The target is the Tat pathway signal protein from Actinomycetes.

Target sequence: MSRISRSRRAAVAAALGAALAGGLIQAPAAEAASTGYVCMFKYPYRVDAAAGHVAWAFQTAPDRWTFGSYSTKPWSKSSWTGRGMVNNFKRQGYDGYRCKKTHQRLSGNATATWKKLRGTEYRLWTNNCLTVSLAVFRSYSRELRSLPTPTAGNNKLPRTYYDKTLPKYGFGANVRLN

Starting binder sequence: MLERLKGFKLTKKQKEYLEGAYLFYMVAMDFKSDEAKKLVEKIIEEVYEEVDEELADAFVKVAKEEYKERQ

The two are predicted to dock like this:
Amino acid sequence: MSRISRSRRAAVAAALGAALAGGLIQAPAAEAASTGYVCMFKYPYRVDAAAGHVAWAFQTAPDRWTFGSYSTKPWSKSSWTGRGMVNNFKRQGYDGYRCKKTHQRLSGNATATWKKLRGTEYRLWTNNCLTVSLAVFRSYSRELRSLPTPTAGNNKLPRTYYDKTLPKYGFGANVRLN
Amino acid sequence: MLERLKGFKLTKKQKEYLEGAYLFYMVAMDFKSDEAKKLVEKIIEEVYEEVDEELADAFVKVAKEEYKERQ
Repeated sequence: MSRISRSRRAAVAAALGAALAGGLIQAPAAEAASTGYVCMFKYPYRVDAAAGHVAWAFQTAPDRWTFGSYSTKPWSKSSWTGRGMVNNFKRQGYDGYRCKKTHQRLSGNATATWKKLRGTEYRLWTNNCLTVSLAVFRSYSRELRSLPTPTAGNNKLPRTYYDKTLPKYGFGANVRLN
Repeated sequence: MLERLKGFKLTKKQKEYLEGAYLFYMVAMDFKSDEAKKLVEKIIEEVYEEVDEELADAFVKVAKEEYKERQ
């Protein structure tokens, strides 16, 4: 009885492993079929961040993330684990994040967008942490192109976009950081 | 604020730009800290860089007047 059950488990594991490897090899356009994740991190609302501040992150592979923030001093990190990324944001004082699973993982496009925009001139409401984060997301997956441009009302404020707009576009609940 | 600037016959892009400036100005003014005062100065500087001096002057005057009226 136990030998048969163990043999079945081993055969199932081998079949699953082979199927996954075979599927990845067979899809040269698999970037479009691969799942991905993006997250927006938020900084606490406070006096020195009157409009709020946000940062971007996207998955490049299982448990591998590229992330950063646009400001007058832009920065980014590549190929970190999710735990390492979250700990980095916590140490910097970010207090939450929202994520969305995507049906594409166009990491190269998102990276190219970031590289293009990180050197651009910071403009308080027309080219800032929010507008750059959204550009990175829109280039990461076609489904994120529906993210609205922050051109009307209070959604120009990074904090308001994070709190009010992201949930309407399939981003999950705020995850608190301590 | 746009009503008080109608004599300038603003384009759609100019209206959207100045609405952003106005929003950020009003938010920054409400904090009333040294950091917020510096942010207000930067908002005004960006307006003067983006639009001509006559329009920037009018915008700043209207924003100050309307903030005072809200208090």

All structures and binding effects described here are predicted by computation, and none has been measured in an experiment.

## Round 1: Lys42

With leucine in place of the binder's Lys42, predicted affinity is lower than for the starting design, which remains the parent. The lysine, on helix 3, only grazes target Leu124. Leucine might seem a natural partner for another leucine, but the variant cannot be placed confidently on the target, and so faint an original contact does not explain the loss.

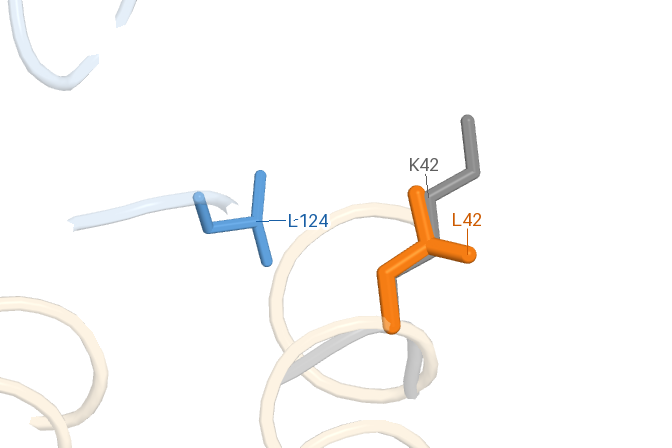
Leucine (orange) in place of binder Lys42 (gray), overlaid on the parent's pose, with target Leu124 in blue. In every panel, a dashed line is a polar contact in that particular model; the discussion ignores those that don't recur across predictions.

## Round 2: Glu16

Glutamine in place of the binder's Glu16 comes out behind in the prediction and is dropped. This helix 2 glutamate just brushes target Lys156, and the variant has no reliable bound model. Removing the negative charge may weaken a long-range attraction to that lysine.

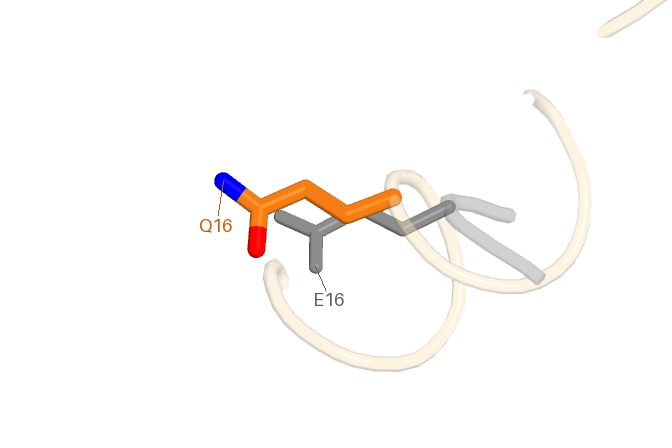
Glutamine in place of binder Glu16, with no target residue near enough to be drawn.

## Round 3: Leu23, Phe24 and Phe31

The binder takes isoleucine in place of Leu23, methionine in place of Phe24 and tyrosine in place of Phe31. Predicted affinity is much lower, so the parent stays.

In the parent's helix 2, Leu23 rests on target Leu157, Phe24 meets target Ala51, Trp125, Lys156 and Leu157, and Phe31 covers target Tyr45, Arg46, Val47 and Ala50. The variant's position is uncertain. Reshaping so much of the binding face may spoil its fit, but no single mutation can be blamed.

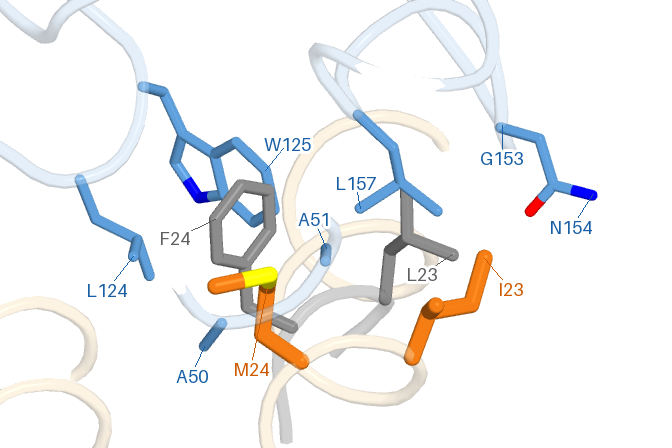
Methionine in place of binder Phe24 and isoleucine in place of Leu23, near target residues including Ala51, Trp125 and Leu157.

## Round 4: Phe24

Tyrosine in place of the binder's Phe24 gives higher predicted affinity, and this variant becomes the parent. The ring still lies against target Ala51, Trp125 and Leu157, while trading Lys156 for Leu124. Elsewhere, binder Phe31 loses touch with target Arg46. Tyrosine preserves the aromatic surface and adds a hydroxyl, which may suit a partly polar site, although this model shows no hydrogen bond from it.

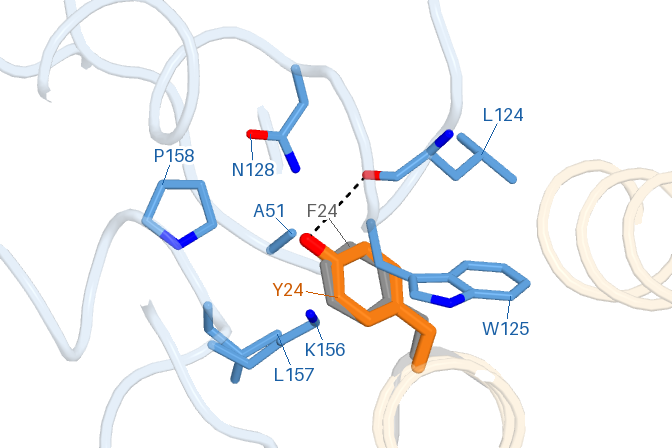
Tyrosine in place of binder Phe24, among target residues including Ala51, Leu124, Trp125, Asn128 and Leu157.

## Round 5: Glu19

With isoleucine in place of Glu19, the binder comes out far behind in the prediction, and the mutation is discarded. The glutamate, on helix 2, makes only glancing contact with target Ala152, and no trustworthy complex emerges for the variant. The contacts do not account for so large a drop.

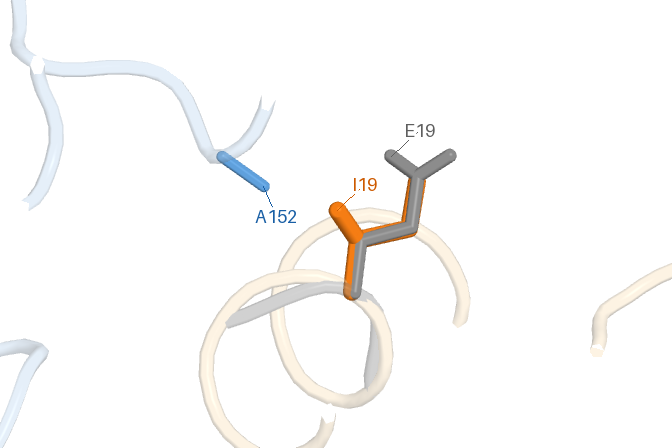
Isoleucine in place of binder Glu19, overlaid on the parent's pose beside target Ala152.

## Round 6: Glu46

Glutamine in place of the binder's Glu46 makes predicted affinity much lower, leaving the parent unchanged. From helix 3, the glutamate lies against target Arg123 and Leu124, forming a salt bridge with the arginine and a hydrogen bond to the leucine's backbone. Glutamine keeps the hydrogen bond and touches target Arg123 and Trp125, but cannot form the salt bridge. Since the side chains are nearly the same shape, the lost charge is the likely cause.

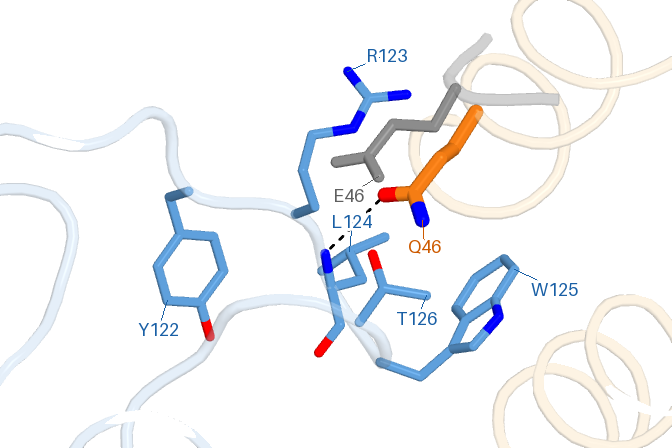
Glutamine in place of binder Glu46, facing target residues including Arg123, Leu124 and Trp125.

## Round 7: Ala21, Phe31 and Ile43

This round gives the binder glycine in place of Ala21, alanine in place of Phe31 and valine in place of Ile43. The combination comes out ahead in the prediction, and all three mutations are carried forward.

Each side chain shrinks. Binder position 21 goes from resting on target Trp125 to skimming it, and position 31 similarly withdraws from target Ala50. Binder Val43 keeps target Trp125 but gives up Leu124. Meanwhile, binder Glu50 gains packing against target Arg123. Less bulk may let the helices settle differently, though the individual effects cannot be separated.

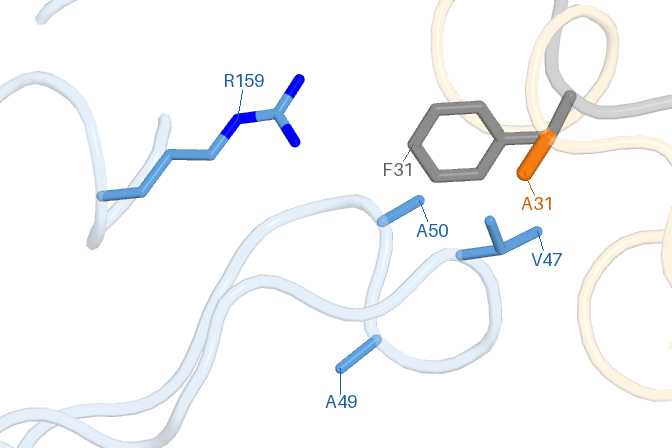
Alanine in place of binder Phe31, with target Val47, Ala49, Ala50 and Arg159.

## Round 8: Gly20, Glu41 and Lys42

The binder receives methionine in place of Gly20, lysine in place of Glu41 and glutamine in place of Lys42. Predicted affinity is lower, and none is kept.

Where glycine scarcely reaches target Trp125 and Lys156, methionine lies against target Trp125, Thr151 and Ala152. Binder Gln42 meets target Leu124 more fully than the lysine does, and position 41 has no stable contact either way. However, binder Glu50 loses its packing and salt bridge with target Arg123, which may outweigh the added surface.

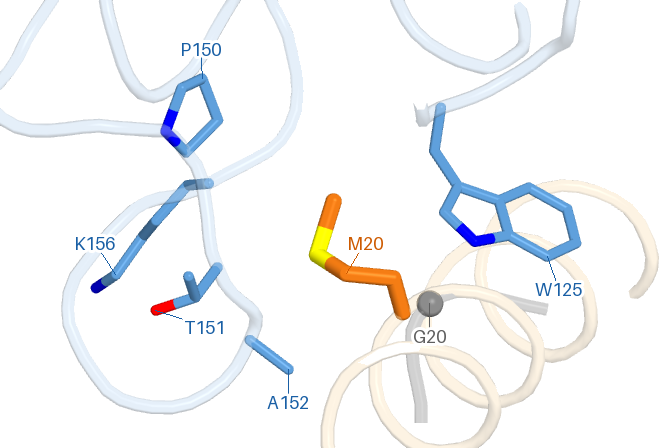
Methionine in place of binder Gly20, near target residues including Trp125, Thr151 and Ala152.

## Round 9: Glu19

Valine in place of the binder's Glu19 comes out behind in the prediction and is set aside. In the current parent, the glutamate sits against target Ala152. Valine makes no lasting contact, and binder Glu50 loses its packing against target Arg123. Valine and isoleucine both remove a charge and branch close to the backbone, a shape that helices disfavor, so either feature could underlie the two results here.

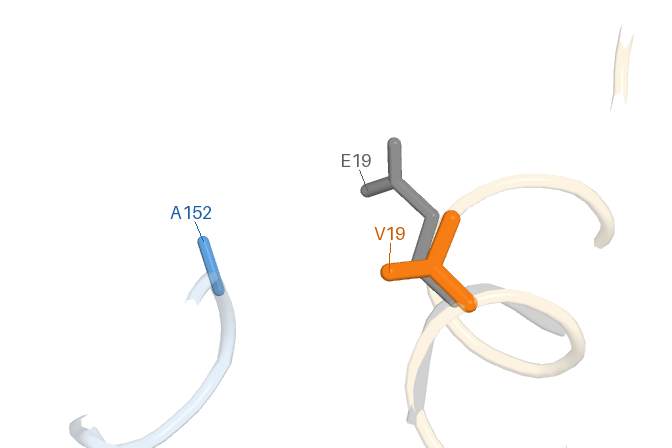
Valine in place of binder Glu19, shown with target Ala152.

## Round 10: Glu16, Tyr24 and Glu50

With leucine in place of Glu16, phenylalanine in place of Tyr24 and lysine in place of Glu50, the binder's predicted affinity is much lower. The parent is retained.

The variant has no dependable bound arrangement, so the clues come from the parent. There, binder Glu16 grazes target Lys156, binder Tyr24 now hydrogen bonds to that lysine's backbone, and binder Glu50 forms a salt bridge with target Arg123. The mutations remove the tyrosine's hydroxyl and both acids, and could put a positive charge beside the arginine. Any of these may contribute.

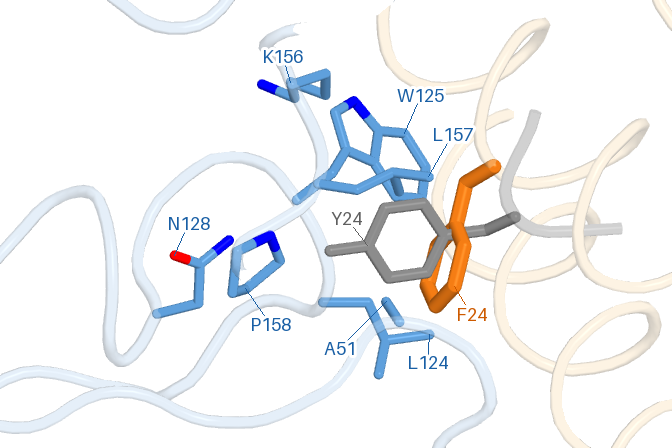
Phenylalanine in place of binder Tyr24, among target residues including Trp125, Asn128 and Lys156.

## Round 11: Leu23

Alanine in place of the binder's Leu23 comes out ahead in the prediction and joins the parent. Like leucine, it touches target Leu157, and it also meets target Gly153, although binder Glu50 loses its packing against target Arg123. Glycine leaves the target's backbone exposed, and a short side chain may let helix 2 approach it more closely.

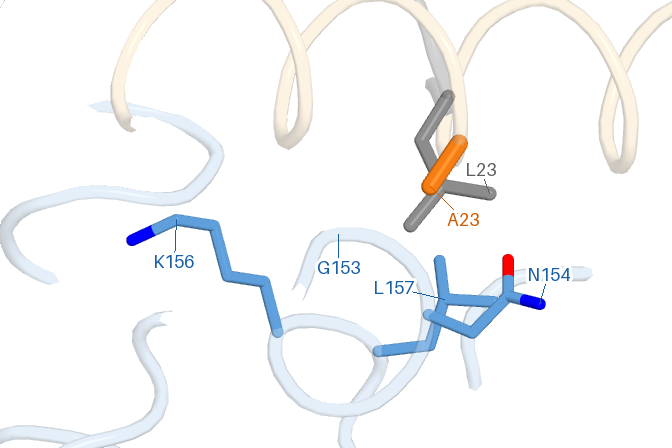
Alanine in place of binder Leu23, with target Gly153, Asn154, Lys156 and Leu157.

## Round 12: Tyr24

Putting histidine in place of the binder's Tyr24 yields much lower predicted affinity, so tyrosine stays. In this parent, it nestles among target Ala51, Leu124, Trp125 and Leu157, with hydrogen bonds to Asn128 and the Leu124 backbone. Histidine touches target Trp125, Lys156 and Leu157, but loses Ala51, Leu124 and the hydrogen bonds. Its smaller ring probably cannot reach as far, suggesting that length matters here as well as polarity.

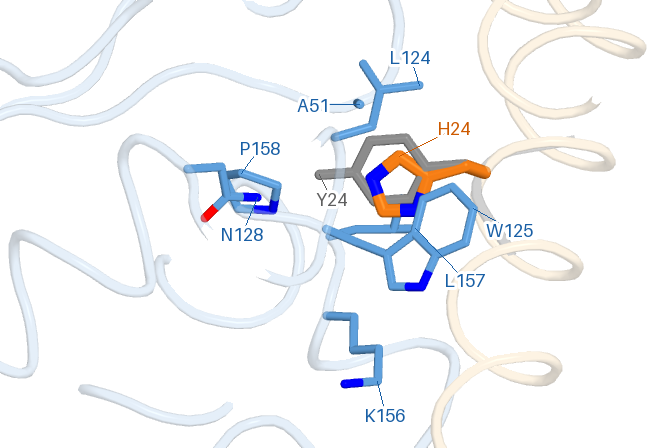
Histidine in place of binder Tyr24, among target residues including Leu124, Trp125 and Asn128.

## Round 13: Gly21

The variant with arginine in place of binder Gly21 comes out far behind in the prediction and goes no further. The glycine sits just within reach of target Trp125, while the variant cannot be positioned with confidence. Earlier parents accommodate alanine here, so a plausible reading is that there is room for a methyl group but not for a long, charged side chain.

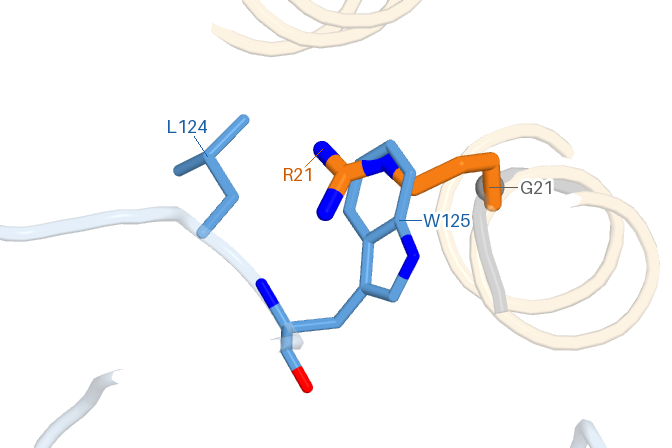
Arginine in place of binder Gly21, overlaid on the parent's pose near target Leu124 and Trp125.

## Round 14: Ala28

With phenylalanine in place of the binder's Ala28, predicted affinity is higher, and the mutation is adopted. Alanine hardly reaches target Ala50, whereas the ring covers both Ala50 and Ala51, plausibly burying a small nonpolar patch on that loop.

Other contacts shift too. Binder Tyr24 regains packing and a backbone hydrogen bond with target Lys156, giving up its bond to the Leu124 backbone. Binder Val43 replaces binder Leu39 against target Leu124, and binder Ala23 leaves target Leu157.

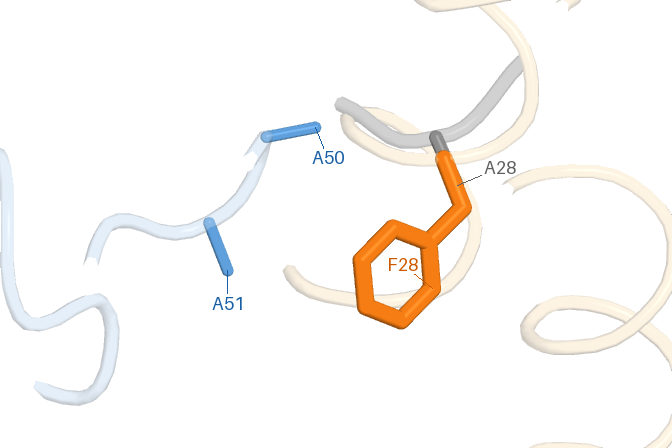
Phenylalanine in place of binder Ala28, beside target Ala50 and Ala51.

## Round 15: Tyr17

Isoleucine in place of the binder's Tyr17 comes out far behind in the prediction and is not kept. The tyrosine, on helix 2, lies against target Trp125 and Thr126, and its backbone hydrogen bonds to Trp125. Isoleucine retains that bond but loses the packing, which points to the broad aromatic side chain as the important feature.

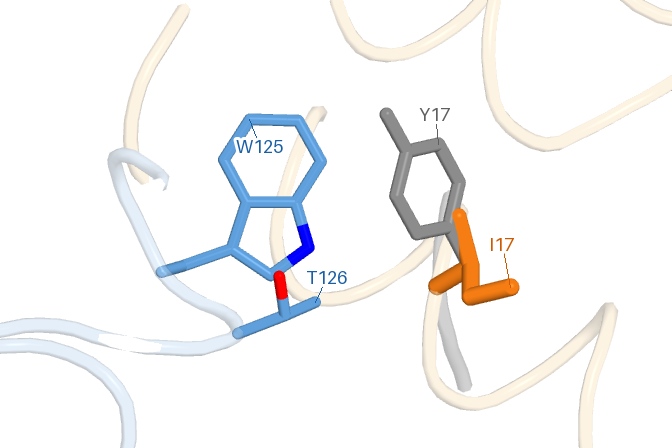
Isoleucine in place of binder Tyr17, next to target Trp125 and Thr126.

## What the predictions favor

The best design is the one from round 14, with much higher predicted affinity than the start and a confidently modelled interface. Its mutated residues are Gly21, Ala23, Tyr24, Phe28, Ala31 and Val43.

Final binder sequence: MLERLKGFKLTKKQKEYLEGGYAYYMVFMDAKSDEAKKLVEKVIEEVYEEVDEELADAFVKVAKEEYKERQ

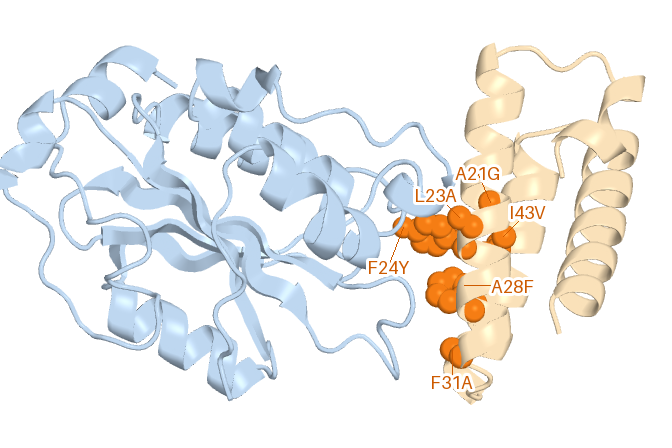
The final complex, with the target in pale blue, the binder in pale orange and side chains that differ from the start as orange spheres.

The predictions favor a binder that surrounds target Trp125 with aromatic and nonpolar side chains, here Tyr17, Tyr24, Val43 and Val47. Binder position 24 does best with tyrosine, which combines ring packing with hydrogen bonds to target Asn128 and the Lys156 backbone. Further along helix 2, nonpolar Val27 and Phe28 cover target Ala50 and Ala51. Small residues are favored at binder positions 21 and 23, opposite target Trp125 and Gly153. On helix 3, Glu46 and Glu49 supply negative charge for target Arg123, with the direct evidence coming from position 46.

The predictions argue against neutralizing binder Glu46, replacing Tyr17 or Tyr24 with smaller side chains, and putting a long, charged residue at position 21. They also disfavor removing the binder's peripheral charges at Glu16, Glu19 and Lys42, even where these make little contact with the target.